Reading a nanobody interface on a Variovorax DUF2917 protein

The surface this nanobody covers on the DUF2917 domain-containing protein from Variovorax is made of beta strands and their neighbouring loops, with hydrophobic side chains lying among polar and charged ones.

Target sequence: MKPNDLPHDVVTVLRQPRRIEPTRETVCVFCLNGTAWITIEGQLDDVILVAGDFHCVQPNQKALLAGMPQCRVLVDAGGSAETGVRG

Starting nanobody: EVQLVESGGGLVQAGGSLRLSCAASGFTDEIIAMTWYRQAPGKEREWVAAIHRRGQTGYADSVKGRFTISRDNSKNTVYLQMNSLKPEDTAVYYCNVKTISPSGAQYNYWGQGTQVTVSS

Computed backbone of the complex, before any changes:
């Protein structure tokens, strides 16, 4: 079971944390409803998202995402092109 | 020079409709989302809707089913179709664009706003 995979979709996240550990592409989390709490290993300050806020987790960061007590988020794992960004 | 220009606000009776537009220009970083916020007098600004770079949309619960966000990528313009308007929708509506730089820095850009007034 891989607890750190999130779909490219809207998900409901409760108090139980979900892992976000990007390896190649940035993963952006956009809060749609509720309050989301993100912690990033090695960083002292937590990230709190209310509706409309977003935060992107970079490759090589290890993050946890949880609701306070719940949130609905849009997870955007990567760009529209796998071969990189085109201007 | 980044510019965001909102238009389409105005006075409308309850139950009516308006369509807001926001034309974006001058952006060089990748746009993550084009969004709408609103702020009523004496209240905090609140998020209304977003359309993300992959075309997925999201809405605040208070407007879901009544508002529809869409975009025209050829014009870099986002729209907010507002139907079944209520007096509580009265606010200044702001266009907001969220970007990410190649180095991973995250930015928010704001327009000057367009007034929407819904009379009973």
């Amino acid at each position: 079971m891989k607890p750190n995979d999130l779909p490219h979709d809207v998900v409901t996240v409760l108090r139980q944390p979900r892992r976000i550990e990007p390896t190649r592409e940035t993963v952006c989390v956009f809060c749609l409803n509720g309050t989301a709490w993100i912690t990033i290993e090695g960083q002292l300050d937590d990230v709190i998202l209310v509706a409309g806020d977003f935060h992107c987790v970079q490759p090589n960061q290890k993050a946890l995402l949880a609701g306070m007590p719940q949130c609905r988020v849009l997870v955007d794992a990567g760009g529209s092109a796998e071969t990189g960004v085109r201007g | 020079e980044v510019q965001l220009v909102e238009s389409g606000g105005g006075l409308v009776q309850a139950g009516g409709s308006l369509r807001l537009s926001c034309a974006a220009s001058g952006f060089t970083d990748e746009i993550i989302a084009m969004t709408w916020y609103r702020q009523a007098p004496g209240k905090e600004r609140e998020w209304v809707a977003a359309i993300h770079r992959r075309g997925q949309t999201g809405y605040a619960d208070s407007v879901k089913g009544r508002f529809t966000i869409s975009r025209d990528n050829s014009k870099n313009t986002v729209y907010l179709q507002m139907n079944s308007l209520k007096p509580e929708d009265t606010a200044v509506y702001y266009c907001n664009v969220k970007t990410i730089s190649p180095s991973g820095a995250q930015y928010n850009y704001w327009g000057q706003g367009t007034q929407v007034t819904v009379s009973s």

Residues are numbered sequentially along each chain, not by an antibody scheme. Every structure here, and every gain, loss or lack of effect, is a computational estimate rather than a measurement.

At the start, the binder's CDR2 lies by target Leu74 and Asp76, its CDR3 lies along target Phe54 to Cys56, and all three CDRs and the framework reach target Phe30. Each variant is made from the running best, initially this design, and compared with it.

What happens when Q56L puts a hydrophobic side chain into CDR2?

Prediction: The substitution is neutral and is not kept. Binder Gln56 hydrogen-bonds to the backbone of target His8 and rests against Leu74. Leucine keeps Leu74 and trades the bond for contact with target Val10, perhaps an even exchange, though some packing elsewhere is lost.

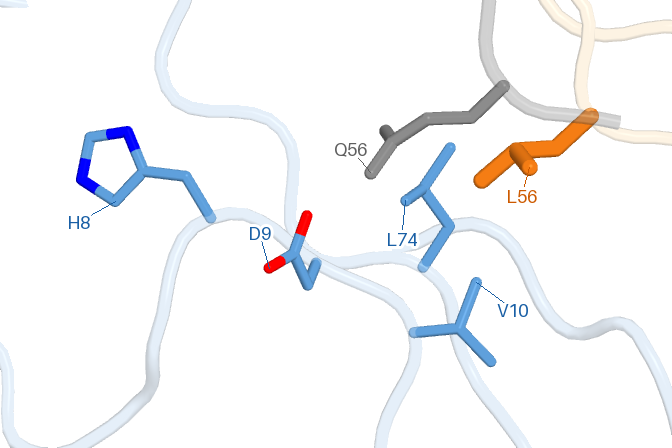
Q56L near target His8, Asp9, Val10 and Leu74, with the old side chain gray, the new one orange and target residues blue. Here and below, any dashes link polar atoms that lie close in one sampled model; only those that persist from model to model count as bonds in the text.

How does R53G, which removes a CDR2 side chain, fare?

Prediction: It is strongly damaging. Binder Arg53 forms a salt bridge with target Asp76, which glycine cannot replace, and the variant has no reliable placement on the target.

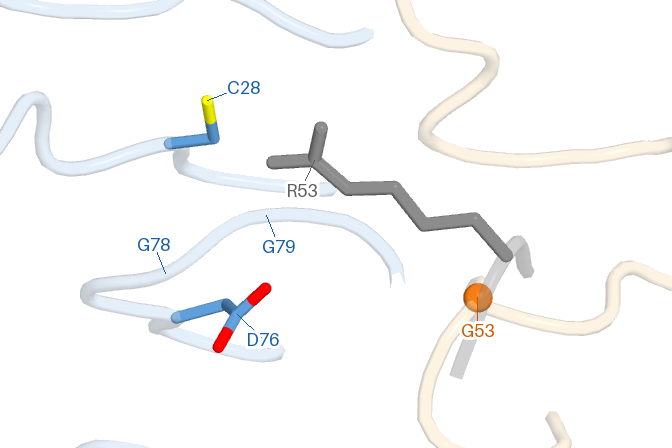
R53G with target Cys28, Asp76, Gly78 and Gly79.

What follows from K98R, exchanging one positive residue for another in CDR3?

Prediction: The exchange is highly deleterious. Binder Lys98 lies against target Phe30 and Phe54 and hydrogen-bonds to the Gly52 backbone. No convincing complex emerges with arginine, whose broader tip may not fit there.

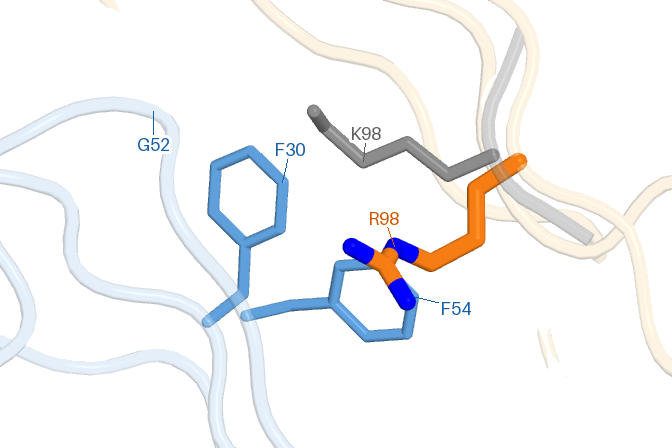
K98R laid onto the earlier pose, with target Phe30, Gly52 and Phe54.

And R53N, which puts a polar amide in CDR2?

Prediction: This is damaging. Asparagine lacks the length and charge that form the salt bridge to target Asp76, and the binder's position becomes uncertain.

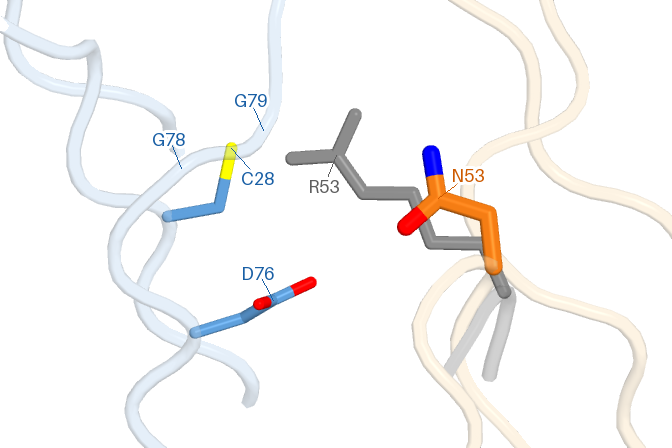
R53N with target Cys28, Asp76, Gly78 and Gly79.

What does the same amide do one position earlier, as H52N?

Prediction: It is beneficial and becomes the running best. Binder His52 sits against target Phe30 and Leu74, whereas asparagine only grazes Leu74 and Asp76. Binder Ile32 gains contact with target Cys28, and binder Arg53 with target Gly78, although binder Arg54 loses its salt bridge to Asp76. A smaller residue may let its neighbours settle.

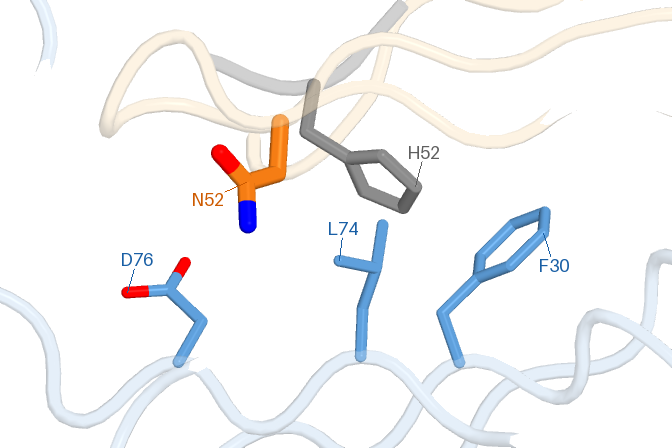
H52N with target Phe30, Leu74 and Asp76.

With Asn52 carried forward, what does T57K do in CDR2?

Prediction: The substitution is deleterious. Both threonine and lysine hardly reach target Leu74. Binder Arg54 regains its salt bridge while binder Arg53 loses target Gly78, so the cost may be indirect.

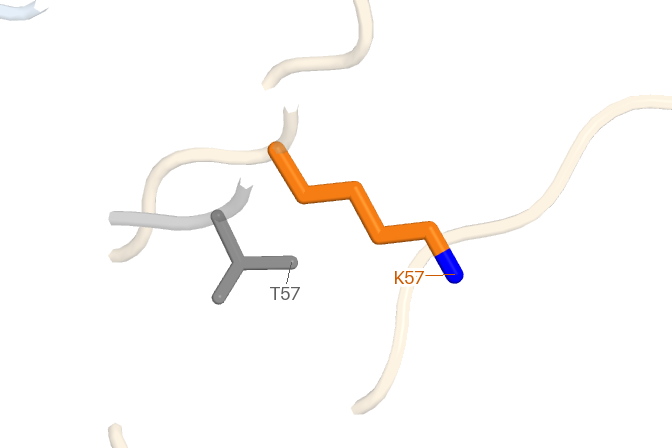
T57K, with no target residue close enough to draw.

What if Y107K replaces a CDR3 aromatic ring with a charged chain?

Prediction: It is tolerated, leaving the running best unchanged. Either residue only brushes target Phe54, consistent with a minor role at the interface.

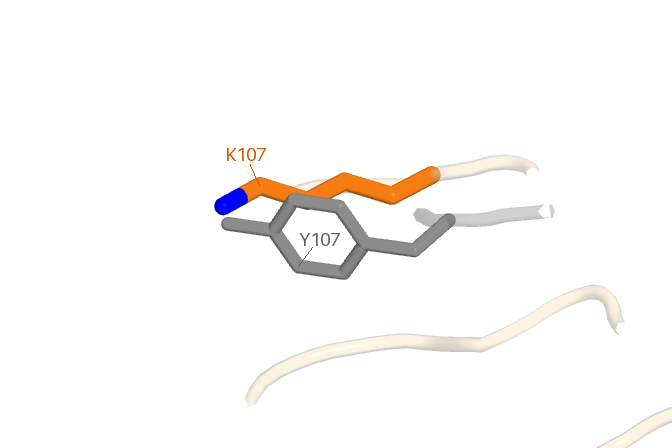
Y107K, with no target residue within drawing range.

How does the interface respond to a larger CDR2 side chain, A50Y?

Prediction: The change is severely damaging. Binder Ala50 sits against target Phe30. Tyrosine adds contact with target Leu74 and a hydrogen bond to Asp76, but the binder shifts, losing the Arg53 salt bridge and framework contacts with target Phe30 and Ala51. The ring seems to displace more than it supplies.

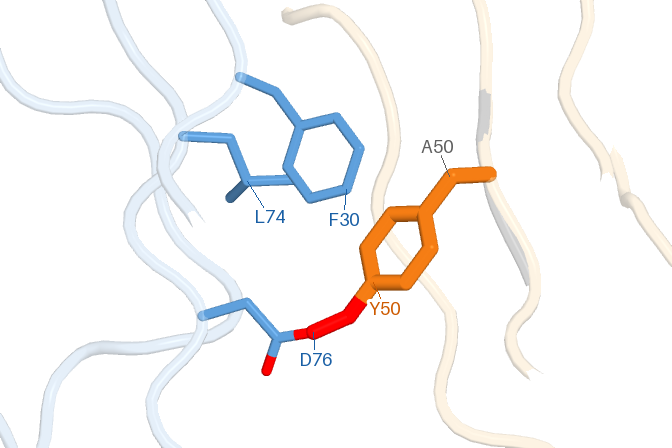
A50Y, with the old binder laid onto the new pose beside target Phe30, Leu74 and Asp76.

What does R53N do now that its neighbour is Asn52?

Prediction: Here it is strongly deleterious. In this running best, binder Arg53 pairs with target Asp76, touches Gly78 and hydrogen-bonds to the Thr26 backbone. Asparagine probably cannot span these partners, and no dependable arrangement is found.

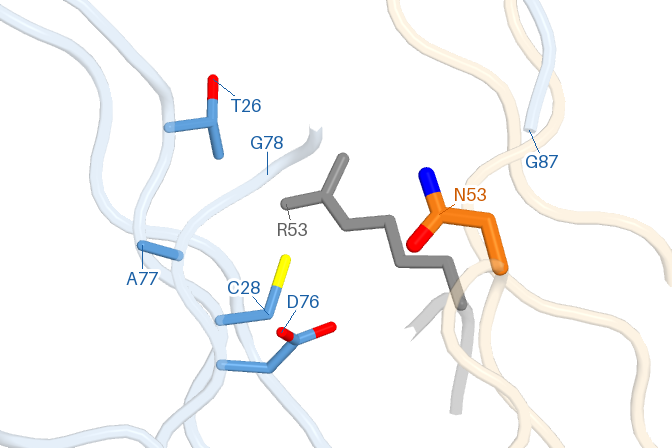
R53N with target Thr26, Asp76, Ala77 and Gly78.

What about a negative charge in CDR2, through Q56E?

Prediction: The effect is neutral, and glutamine stays. Glutamate retains contact with target Leu74, loses the His8 backbone bond and lies near the similarly charged Asp9. Binder Arg53 also loses target Gly78. The contacts do not explain why this costs so little.

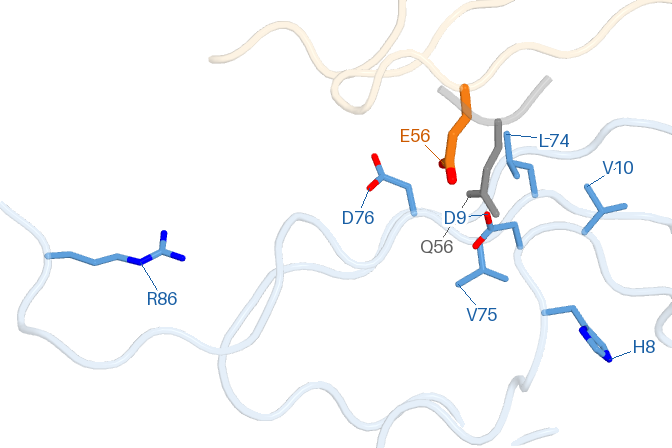
Q56E with target His8, Asp9, Val10 and Leu74.

And a negative charge three positions earlier, R53D?

Prediction: This is very damaging. The residue that paired with target Asp76 now shares its charge, so repulsion plausibly compounds the lost salt bridge. The binder cannot be placed with confidence.

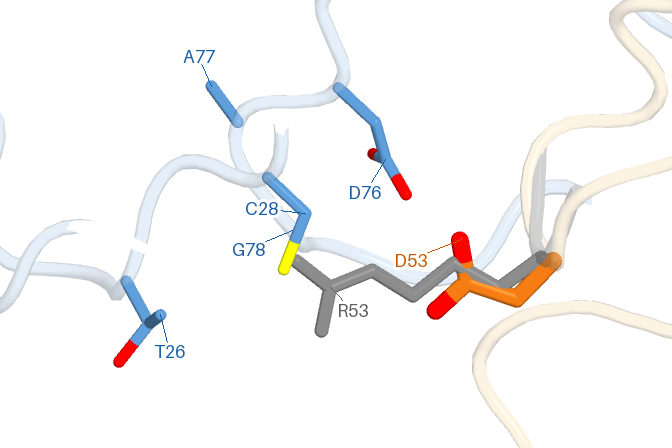
R53D laid onto the earlier pose, with target Thr26, Asp76 and Gly78.

How does R53K, which keeps the positive charge, compare?

Prediction: It is deleterious. The binder sits differently, and lysine finds no consistent target partner. Charge alone appears insufficient: arginine's flat, branched tip can donate hydrogen bonds to target Asp76 and Thr26 together in a geometry that lysine may not match.

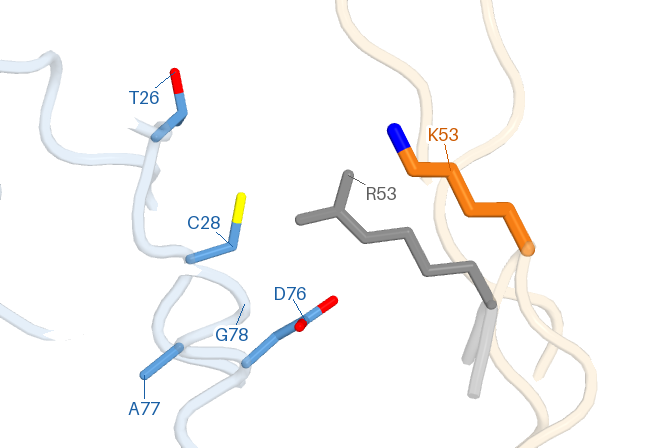
R53K with target Thr26, Asp76 and Gly78.

What comes of placing arginine in CDR3 with T99R?

Prediction: The variant is damaging. Old and new side chains alike make only glancing contact with target Phe54, which leaves the cause unclear.

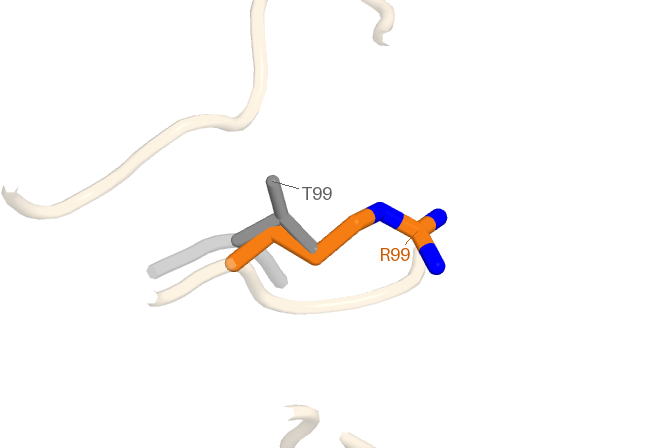
T99R, with no target residue near enough to show.

And arginine farther along that loop, as N108R?

Prediction: It is highly deleterious. Binder Asn108 scarcely meets target Phe54, yet the variant has no trustworthy placement. That slight contact does not account for so large an effect.

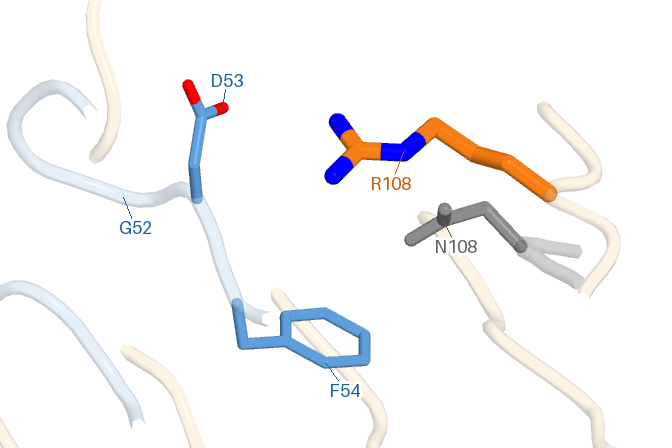
N108R with target Gly52, Asp53 and Phe54.

What happens when I32V trims one carbon from CDR1?

Prediction: The trim is advantageous and joins H52N in the running best. Binder Ile32 contacts target Cys28 and Phe54, and valine keeps both while adding Cys56. The shorter hydrophobic side chain may let the loop sit closer to these strands.

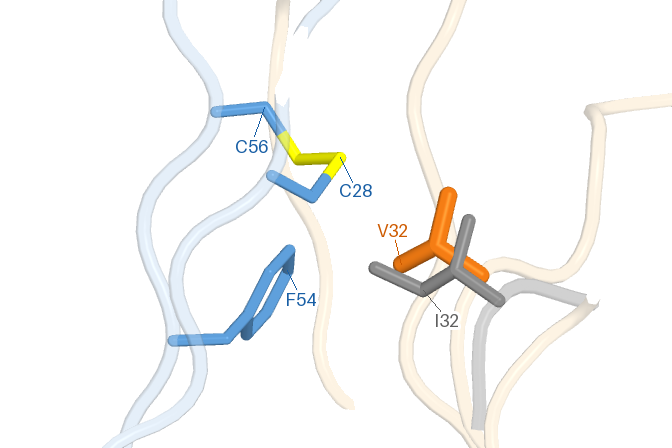
I32V with target Cys28, Phe54 and Cys56.

What does shortening a polar CDR3 residue, Q106T, do?

Prediction: It is severely deleterious. Binder Gln106 stretches along target Phe54, His55 and Cys56, hydrogen-bonding to the Cys56 backbone. Threonine is probably too short to do the same, and the complex is left poorly defined.

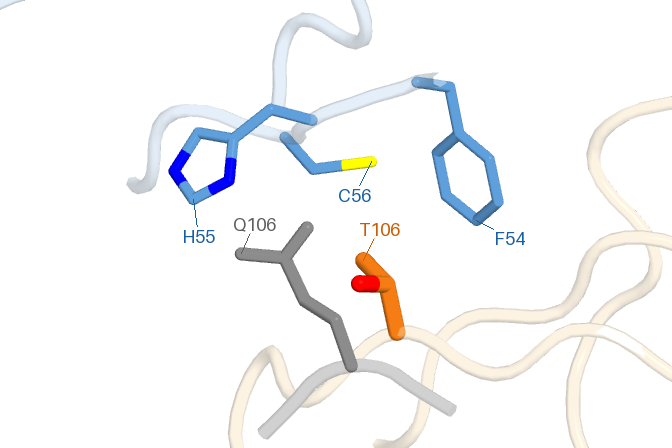
Q106T with target Phe54, His55 and Cys56.

How does a small hydroxyl side chain fare in CDR2, with R53S?

Prediction: The substitution is strongly damaging. Binder Arg53 now bonds to the backbones of both target Thr26 and Asp76, besides forming its salt bridge. Serine is unlikely to reach them, and no reliable binding arrangement appears.

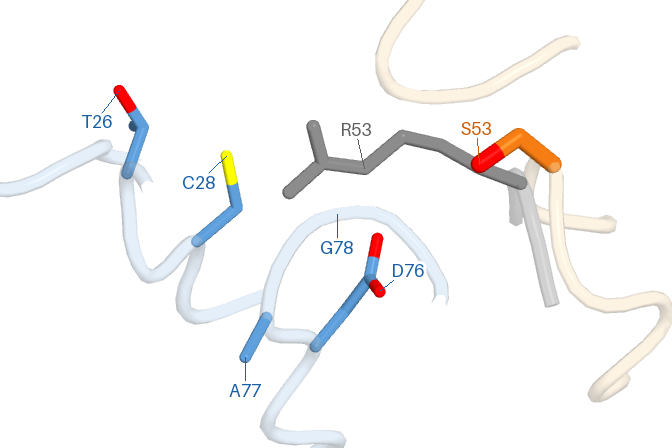
R53S laid onto the earlier pose, with target Thr26, Asp76 and Gly78.

What if N52V swaps the CDR2 amide for a hydrophobic group of similar size?

Prediction: It is beneficial and is kept. Binder Asn52 by now rests against target Asp76, and valine holds that contact while adding Phe30 and Leu74. Binder Arg54 gains target Gly78, and binder Gln56 moves its hydrogen bond from target His8 to Asp9. Valine seems to combine asparagine's compactness with the hydrophobic contacts that histidine made.

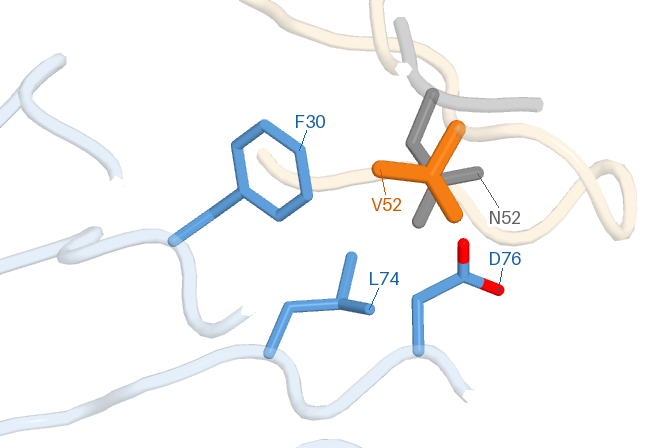
N52V with target Phe30, Leu74 and Asp76.

The overall best design is I32V+H52V, with position 52 reached by way of asparagine. Together these substitutions are predicted to be strongly advantageous over the start, and the interface is modelled with confidence.

Final nanobody: EVQLVESGGGLVQAGGSLRLSCAASGFTDEIVAMTWYRQAPGKEREWVAAIVRRGQTGYADSVKGRFTISRDNSKNTVYLQMNSLKPEDTAVYYCNVKTISPSGAQYNYWGQGTQVTVSS

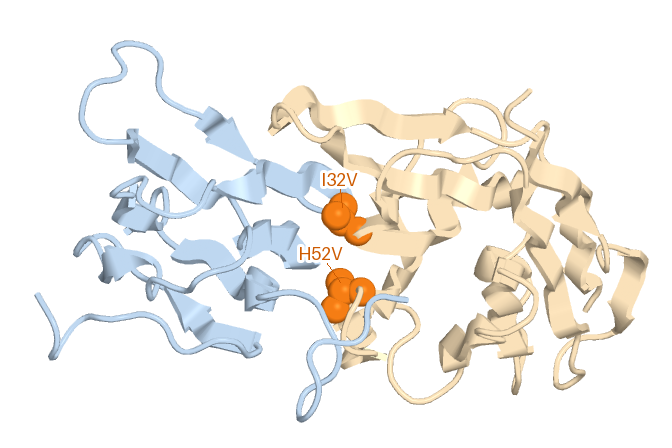
The whole final complex, with the target pale blue, the binder pale orange and the side chains of I32V+H52V as orange spheres.

What, then, does this target want from a binder? The predictions favor compact hydrophobic side chains over its strands: binder Val32 against target Cys28, Phe30 and Phe54, and binder Val52 against target Phe30 and Leu74. In the final model, framework Tyr37 and Trp47 cover target Gly52, while binder Glu30 and Asp61 form salt bridges with target Arg86 and Arg72 respectively, though no variant tests these four positions.

Around that centre, the predictions favor long polar side chains that reach the target's backbone. Binder Arg53, paired with target Asp76, outperforms every replacement tried, including lysine. Binder Lys98 and Gln106 each look important too, on the evidence of one substitution apiece, whereas binder positions 56 and 107 accept the changes tried. The things to avoid are a bulky ring at binder position 50, arginine at 98, 99 or 108, lysine at 57, threonine at 106, and the loss of arginine at 53.